# Side-chain substitutions in a nanobody directed at a *Fodinibius* cyclic nucleotide-binding domain

A surface that mixes exposed hydrophobic side chains with glutamates poses a chemical problem: a binder must cover the nonpolar groups without cutting the charges off from water or a suitable partner. Such a site, formed by helices, loops and the edge of a strand, occurs on this target, a cyclic nucleotide-binding domain-containing protein from *Fodinibius* sp. The binder is a 113-residue nanobody (VHH). All structures and changes in binding are computed, not measured.

Target sequence: METTIERVIFLQGIELFEDISSEQLAHLAGITKSFSADAGQSLFKEGDRSQSMFILINGNVHLLRDGELRKELTESVAIGVWGFFDGEERLMSATCKEESHFLVIDRIDFYDLLEDRVQLSQGLLKYFVKRIRKLTELSDAVV

Starting nanobody: DVQLVESGGGLVQPGGSLRLSCAASESIFRGNVMAWYRQGPGEQRELVAVIQVNGKAGYADSVKGRFTISRDNAKNMVYLLMSNLRPEDTAVYYCNRLGGGPWGQGTQVTVSS

The two are predicted to dock like this:
């Protein structure tokens, strides 16, 4: 994806950003960087500092914890989201099973953007509240 | 082994509708974000719409609300339903995986008043 317009079109399909308007997605697209990884290449390892998030365009990414495969990602999805937002260490290792292509968002650039764009923060909060509500509906652990 | 076959284009009046189809080889289609592009006379090829494996879609502002992209993962098919067509939609339409090449021959859409 070579243009900001193309990146906006692609980002519309990413679940994390579903509550962000096209106007605000244009600003997010402006801070993305293209990145390609070879088969077998590590994106990050469990315990690393979380300094970026990767948005899979195409390829195959394995998420591992304690050496065990936890998930295989072949659909376009944001990777490395947890520690990206709270600043904690990576929960899992991410390794490419095949040649894979990404948009990358650096945490510093993202938070600089949020300072200027409250609508982005509101969209992300709405998404996370929806996710939390779904998880509490699936759990019988109610306080 | 790489093959992309676009079809369903034609001549249509403004306000009309067309449904484009794309048959893709499994190597292009399986597991990939699929896309429609178009190239108007004297213009560069531009991205029009994308569709994720799970069916989530994105659209260029110029076609949002008028075009609908869809896919059939069992048949390796991608579709573009175009409604309320305008003269500026006149172009050769191409499908591919997002960021892909080589290209098929495309299908011509002509919107003439």
């Amino acid at each position: 994806m070579e243009t900001t317009i193309e990146r906006v079109i692609f980002l519309q399909g990413i679940e994390l950003f579903e509550d962000i308007s096209s106007e605000q997605l244009a600003h997010l697209a402006g801070i993305t960087k293209s990145f390609s990884a070879d088969a077998g290449q590590s994106l990050f390892k469990e315990g690393d500092r979380s300094q970026s998030m990767f948005i899979l365009i195409n390829g195959n990414v394995h998420l591992l914890r304690d050496g065990e495969l936890r998930k295989e990602l072949t659909e376009s999805v944001a990777i490395g989201v947890w520690g990206f937002f709270d600043g904690e260490e990576r929960l899992m290792s991410a390794t490419c099973k095949e040649e894979s292509h990404f948009l990358v968002i650096d945490r510093i650039d993202f938070y600089d953007l949020l300072e200027d764009r409250v609508q982005l923060s509101q969209g992300l909060l709405k998404y996370f509240v929806k996710r939390i509500r779904k998880l509490t509906e699936l759990s019988d652990a109610v306080v | 082994d790489v093959q992309l076959v676009e079809s369903g284009g034609g001549l249509v009046q403004p306000g009309g509708s067309l449904r484009l189809s794309c048959a893709a080889s499994e190597s292009i289609f399986r597991g990939n974000v699929m896309a429609w592009y178009r190239q108007g006379p004297g213009e560069q090829r531009e991205l029009v719409a994308v569709i994720q494996v799970n069916g989530k879609a994105g659209y260029a502002d110029s076609v949002k609300g008028r075009f609908t992209i869809s896919r059939d993962n069992a048949k390796n098919m991608v579709y573009l339903l175009m409604s309320n067509l305008r003269p500026e939609d006149t172009a050769v339409y191409y499908c591919n995986r997002l960021g892909g090449g080589p290209w098929g021959q495309g299908t011509q859409v002509t919107v003439s008043s």

Residues are numbered sequentially along each chain, not by an antibody scheme. Substitutions are always in the nanobody, and each step is compared with the parent, the best design up to that point.

## Step 1: Y59G

Y59, in CDR2, forms a backbone hydrogen bond to target Q12. Against the target, the Y59G variant is predicted to perform worse than the parent. G59 keeps the bond, so the contacts do not explain the loss, although glycine may loosen the local backbone.

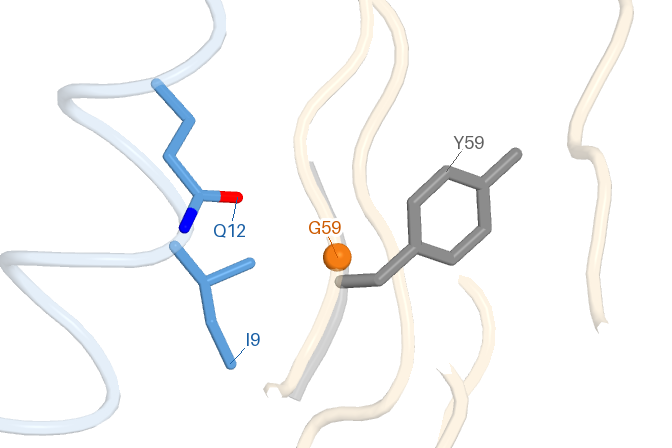
Y59G near target I9 and Q12, with the old side chain in gray, the new one in orange and target residues in blue. The close-ups each come from a single predicted structure, whose polar contacts are dashed; only those that persist from model to model count as bonds in the text.

## Step 2: V53T and Y59G

Y59G is paired with a substitution at CDR2 residue V53, which rests against target E75. The computed result is a loss in affinity. T53 only grazes E75, while G59 retains its backbone bond. Y59G is unfavorable alone, so the loss cannot be assigned to threonine.

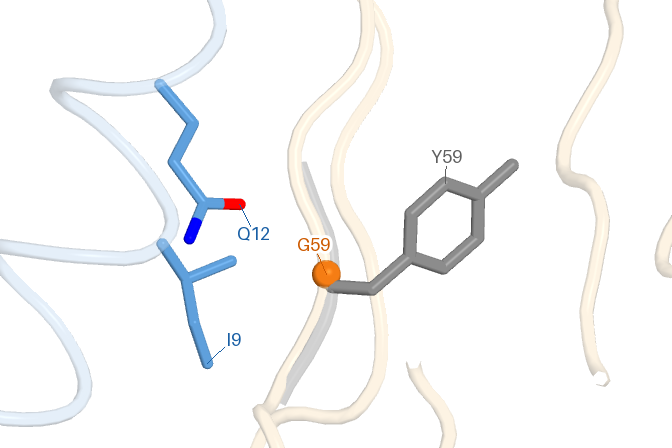
Y59G beside target I9 and Q12.

## Step 3: Q52F and A57P

In CDR2, Q52 lies against target G13 and hydrogen-bonds to S76, while A57 makes marginal contact with Q12 and G13. Taken together, the substitutions appear to disfavor predicted binding strongly. No reliable bound arrangement emerges. Proline restricts the backbone and removes an amide hydrogen, which could distort CDR2, but this step cannot separate the two changes.

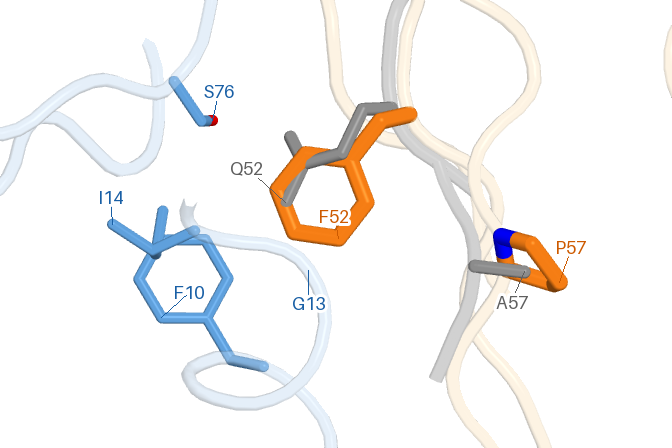
Q52F and A57P, shown with target F10, G13, I14 and S76.

## Step 4: Y59Q

Glutamine replaces Y59, the backbone partner of target Q12. The variant is predicted to perform worse than the parent. The hydrogen bond again survives, leaving the loss without an evident structural cause.

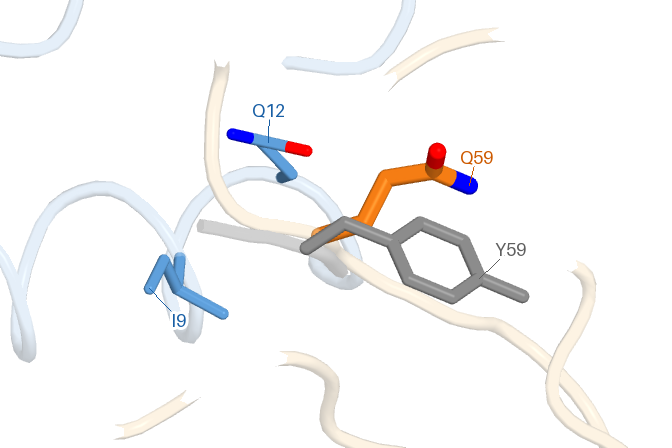
Y59Q near target I9 and Q12.

## Step 5: V33T

V33, in CDR1, sits at the limit of contact with target F10, I57 and S76. Modelled against the target, V33T gives a loss in affinity. T33 hydrogen-bonds to S76 and nanobody Q52 gains a bond to the G13 backbone, but nanobody L98 loses contact with target M1. The new bonds may not repay the cost of removing water from a hydroxyl beside hydrophobic residues.

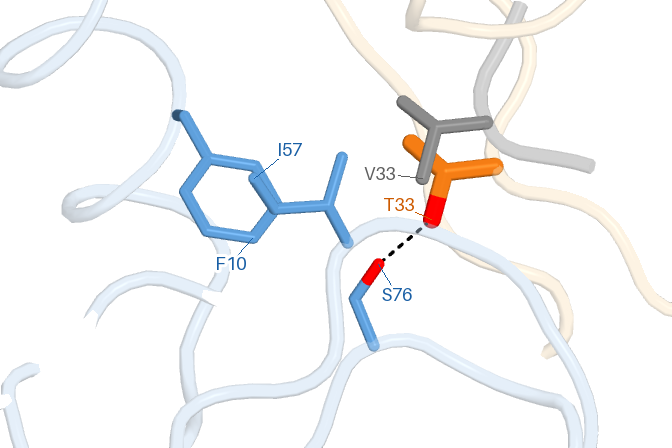
V33T with target F10, I57 and S76.

## Step 6: L98F

L98, in CDR3, contacts target M1 and F10. Taken on its own, L98F appears to favor binding in the prediction, and the variant becomes the parent. F98 lies against E2, E6, F10 and I57 and forms a backbone hydrogen bond to N58, while nanobody V33 now meets F10. The broader ring probably covers the hydrophobic surface around F10 and I57 more completely than leucine.

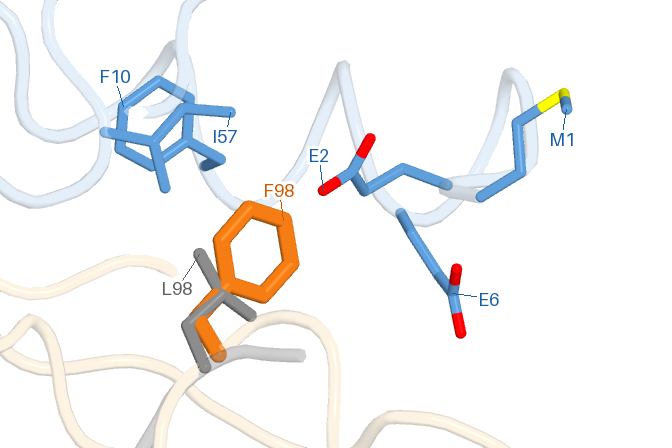
L98F among target M1, E2, E6, F10 and I57.

## Step 7: Y59F

This substitution removes the hydroxyl from Y59, whose backbone bonds to target Q12. The variant is predicted to perform on par with the parent and is not retained. The bond persists, and the hydroxyl seems dispensable.

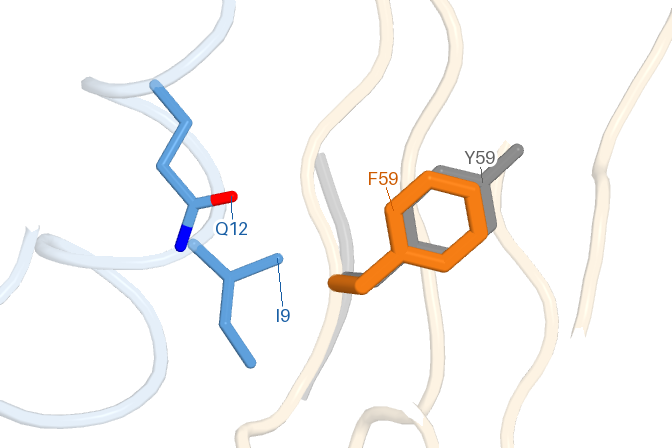
Y59F beside target I9 and Q12.

## Step 8: Q52F

In the current parent, Q52 hydrogen-bonds to target S76. For Q52F, the computed result is a gain in affinity, and the substitution is carried forward. F52 gives up the bond and packs against F10, G13, I14 and S76. Glycine's lack of a side chain probably lets the ring settle close to the target helix, between hydrophobic neighbors. This casts suspicion on A57P in step 3, although that parent also lacked F98.

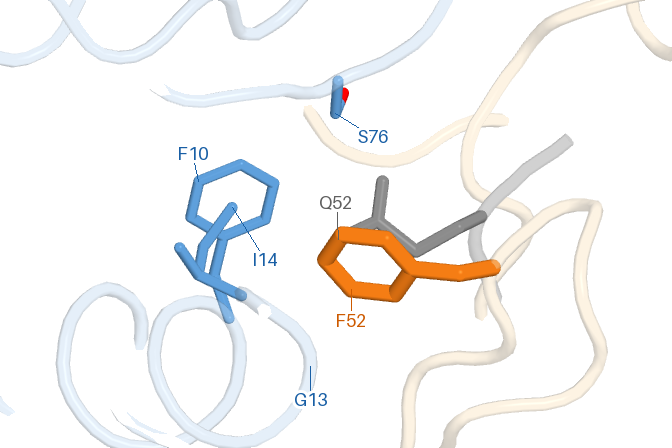
Q52F with target F10, G13, I14 and S76.

## Step 9: G58A

G58, in CDR2, only brushes target I9 and Q12. On its own, G58A appears to disfavor predicted binding. The added methyl group contacts both residues, but nanobody V33 loses F10, and K56 loses its contact with E15 and its salt bridge to E18. The methyl may act as a wedge that shifts the surrounding interface.

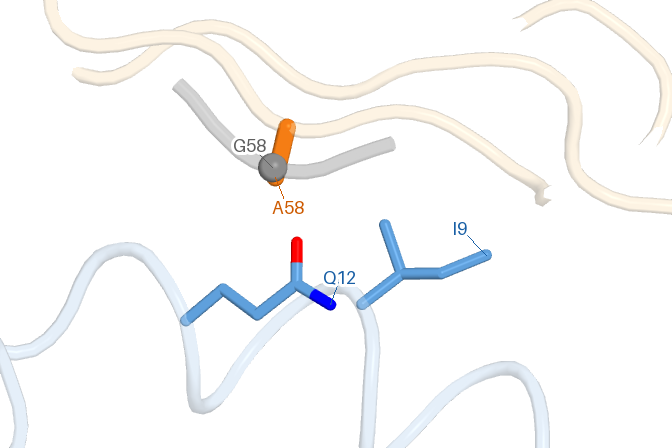
G58A next to target I9 and Q12.

## Step 10: A57T and G99K

A57 has little contact with target Q12 and G13, and CDR3 residue G99 has little with E2. The variant is predicted to match the parent, which stays in place. T57 remains peripheral, and K99 rests against I57 without forming a salt bridge, so neither seems to add much.

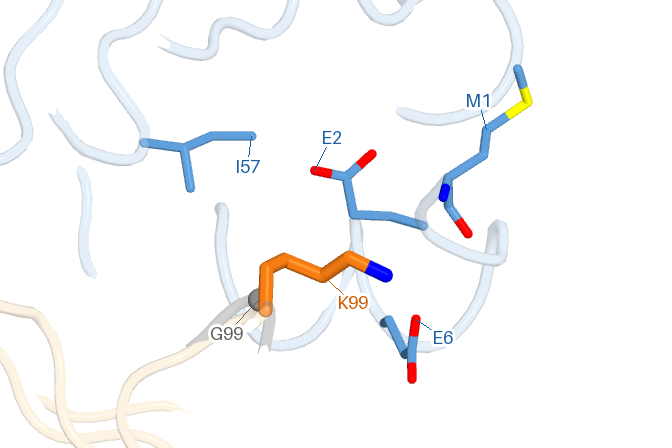
G99K near target M1, E2, E6 and I57.

## Step 11: V33Q and F52S

V33 and F52 both contact target F10, and F52 also covers G13, I14 and S76. Modelling gives a large loss in affinity, with no dependable placement of the nanobody. Making both side chains polar probably dismantles the hydrophobic cluster around F10, though their separate shares are unknown.

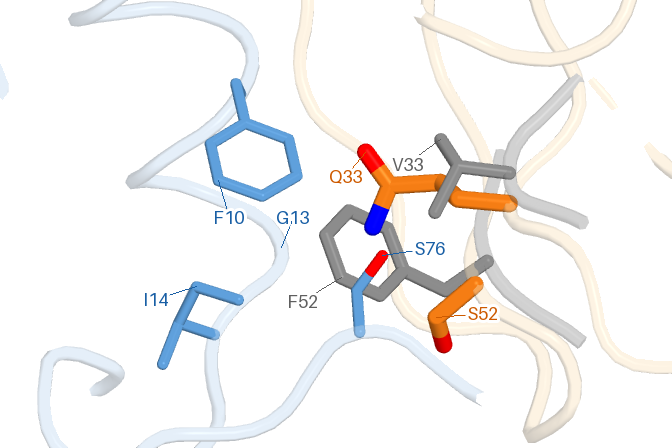
F52S and V33Q, shown with target F10, G13, I14 and S76.

## Step 12: Y59F and G99K

Y59 bonds to target Q12 through its backbone, and G99 lies just within reach of E2. Together, the substitutions appear binding-neutral in the prediction, and neither is kept. F59 preserves the bond. K99 touches E2 and I57, again without a salt bridge, and these contacts bring no evident benefit.

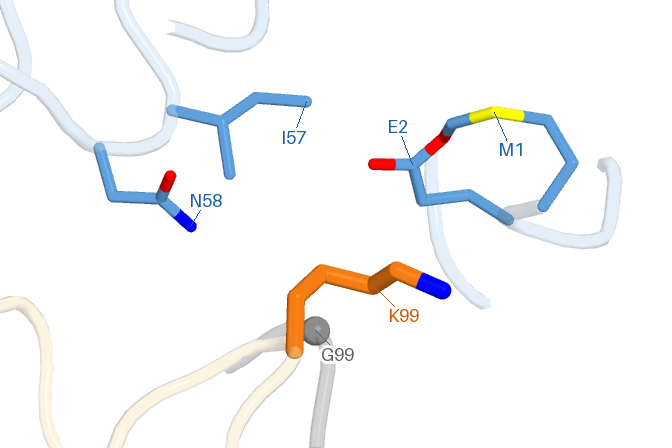
G99K with target M1, E2, I57 and N58.

## Step 13: K56L and Y59F

K56, in CDR2, lies along target G13 and E15 and forms a salt bridge with E18, while Y59 supplies the backbone bond to Q12. The variant is predicted to perform worse than the parent. F59 keeps its bond, and L56 keeps the packing but cannot pair with E18. Since Y59F was neutral in step 7, the missing positive charge is the likely cause.

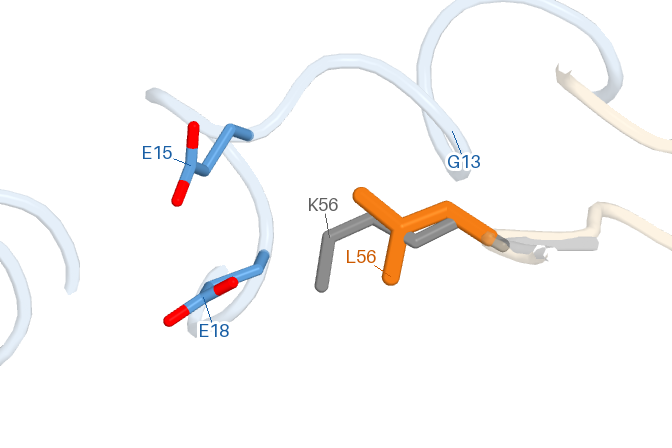
K56L beside target G13, E15 and E18.

## Step 14: F52V

F52 spans target F10, G13, I14 and S76. For F52V, the computed result is a large loss in affinity. V52 reaches only S76, and new contacts from nanobody N32 and V33 to target N58 do not compensate. Hydrophobic character alone seems insufficient without the reach of the ring.

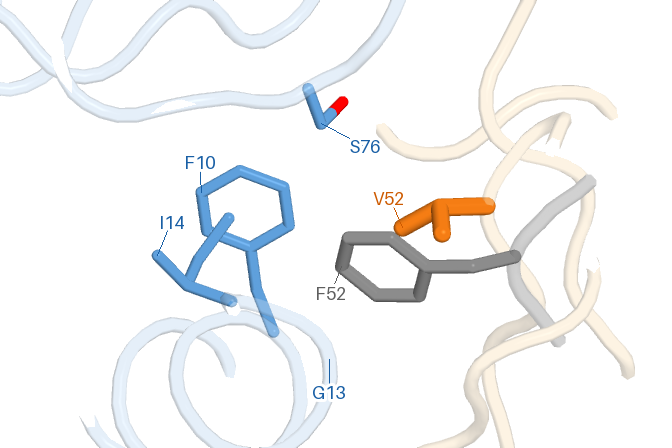
F52V with target F10, G13, I14 and S76.

## Step 15: F52A

Alanine replaces the same ring over target F10, G13, I14 and S76. Taken on its own, F52A appears to disfavor predicted binding strongly. A52 scarcely reaches G13, and nanobody K56 touches E18 but loses the salt bridge. The ring may therefore both fill the site and help position its CDR2 neighbors.

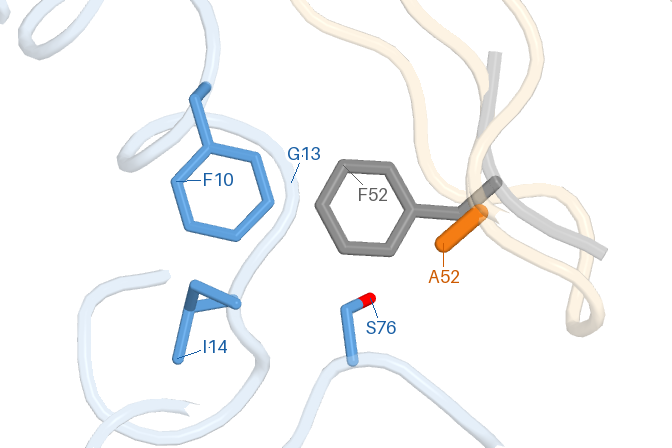
F52A with target F10, G13, I14 and S76.

## Step 16: G31T and K56R

G31, in CDR1, skims target T74 and E75, while K56 contacts G13 and E15 and pairs with E18. The variant is predicted to outperform the parent, and both substitutions are carried forward. T31 packs against T74. R56 keeps the G13 contact and the salt bridge, no longer rests on E15, and hydrogen-bonds to the backbone of Q12 and G13. Its guanidinium group has enough donors to serve a carboxylate and backbone carbonyls at once, but either substitution could account for the gain.

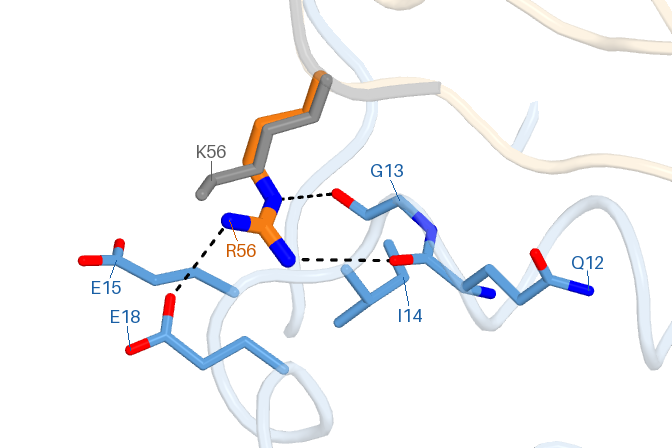
K56R among target Q12, G13, I14, E15 and E18.

## Step 17: Y59N

Asparagine replaces Y59, still bonded through its backbone to target Q12. Modelling gives essentially no change in affinity, and the parent stands. N59 keeps the bond, so a ring seems unnecessary in this parent. The contacts do not explain why asparagine is tolerated when glycine and glutamine, in the starting design, were not.

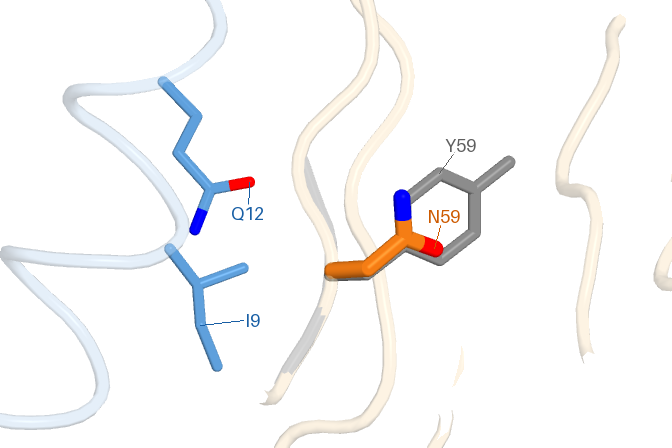
Y59N near target I9 and Q12.

## Step 18: V53T

V53 rests against target E75. On its own, V53T appears binding-neutral in the prediction and is not adopted. T53 keeps the contact and adds a hydrogen bond to E75, which may merely replace bonds that both groups would otherwise make with water.

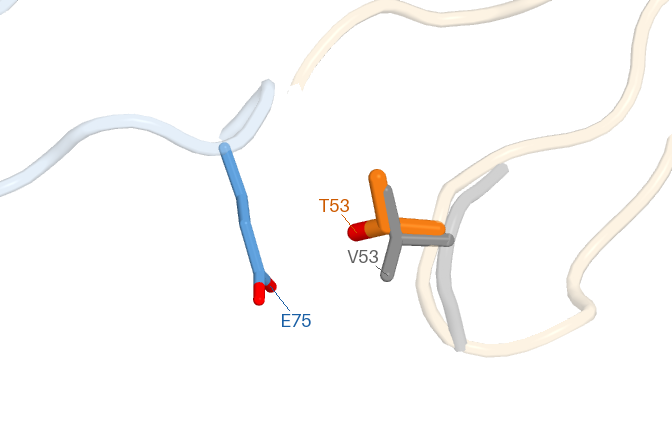
V53T beside target E75.

## The final design and what the target favors

The best design is the step 16 variant, carrying G31T, Q52F, K56R and L98F. Its interface is modelled with confidence, and it is predicted to bind far better than the starting nanobody.

Final nanobody: DVQLVESGGGLVQPGGSLRLSCAASESIFRTNVMAWYRQGPGEQRELVAVIFVNGRAGYADSVKGRFTISRDNAKNMVYLLMSNLRPEDTAVYYCNRFGGGPWGQGTQVTVSS

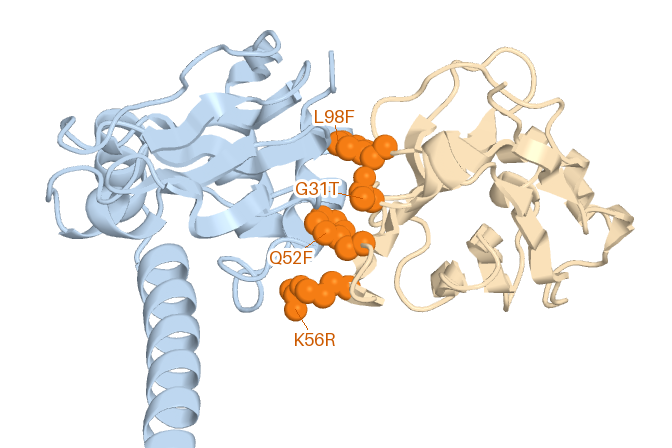
The final complex, with the target in pale blue, the nanobody in pale orange and side chains that differ from the start as orange spheres.

The predictions favor a hydrophobic center built around target F10. Phenylalanine at nanobody position 52 covers F10, G13 and I14, phenylalanine at 98 covers F10 and I57, and V33 adds a small nonpolar contact. Nanobody L47 and V50 pack against target I9, and K64 hydrogen-bonds to S22, though these positions were not varied.

At the rim, the predictions favor a positive side chain at 56 to pair with target E18. The best design has arginine there, together with threonine at 31 against T74. Position 59 binds Q12 through its backbone and accepts tyrosine, phenylalanine or asparagine, while threonine at 53 and lysine at 99 offer no predicted advantage.

The changes to avoid, on this computed evidence, are small side chains at 52, polar ones at 33, loss of charge at 56, a side chain at 58, glycine or glutamine at 59, and probably proline at 57. Covering the nonpolar patch while preserving the salt bridge appears to matter more than adding isolated hydrogen bonds.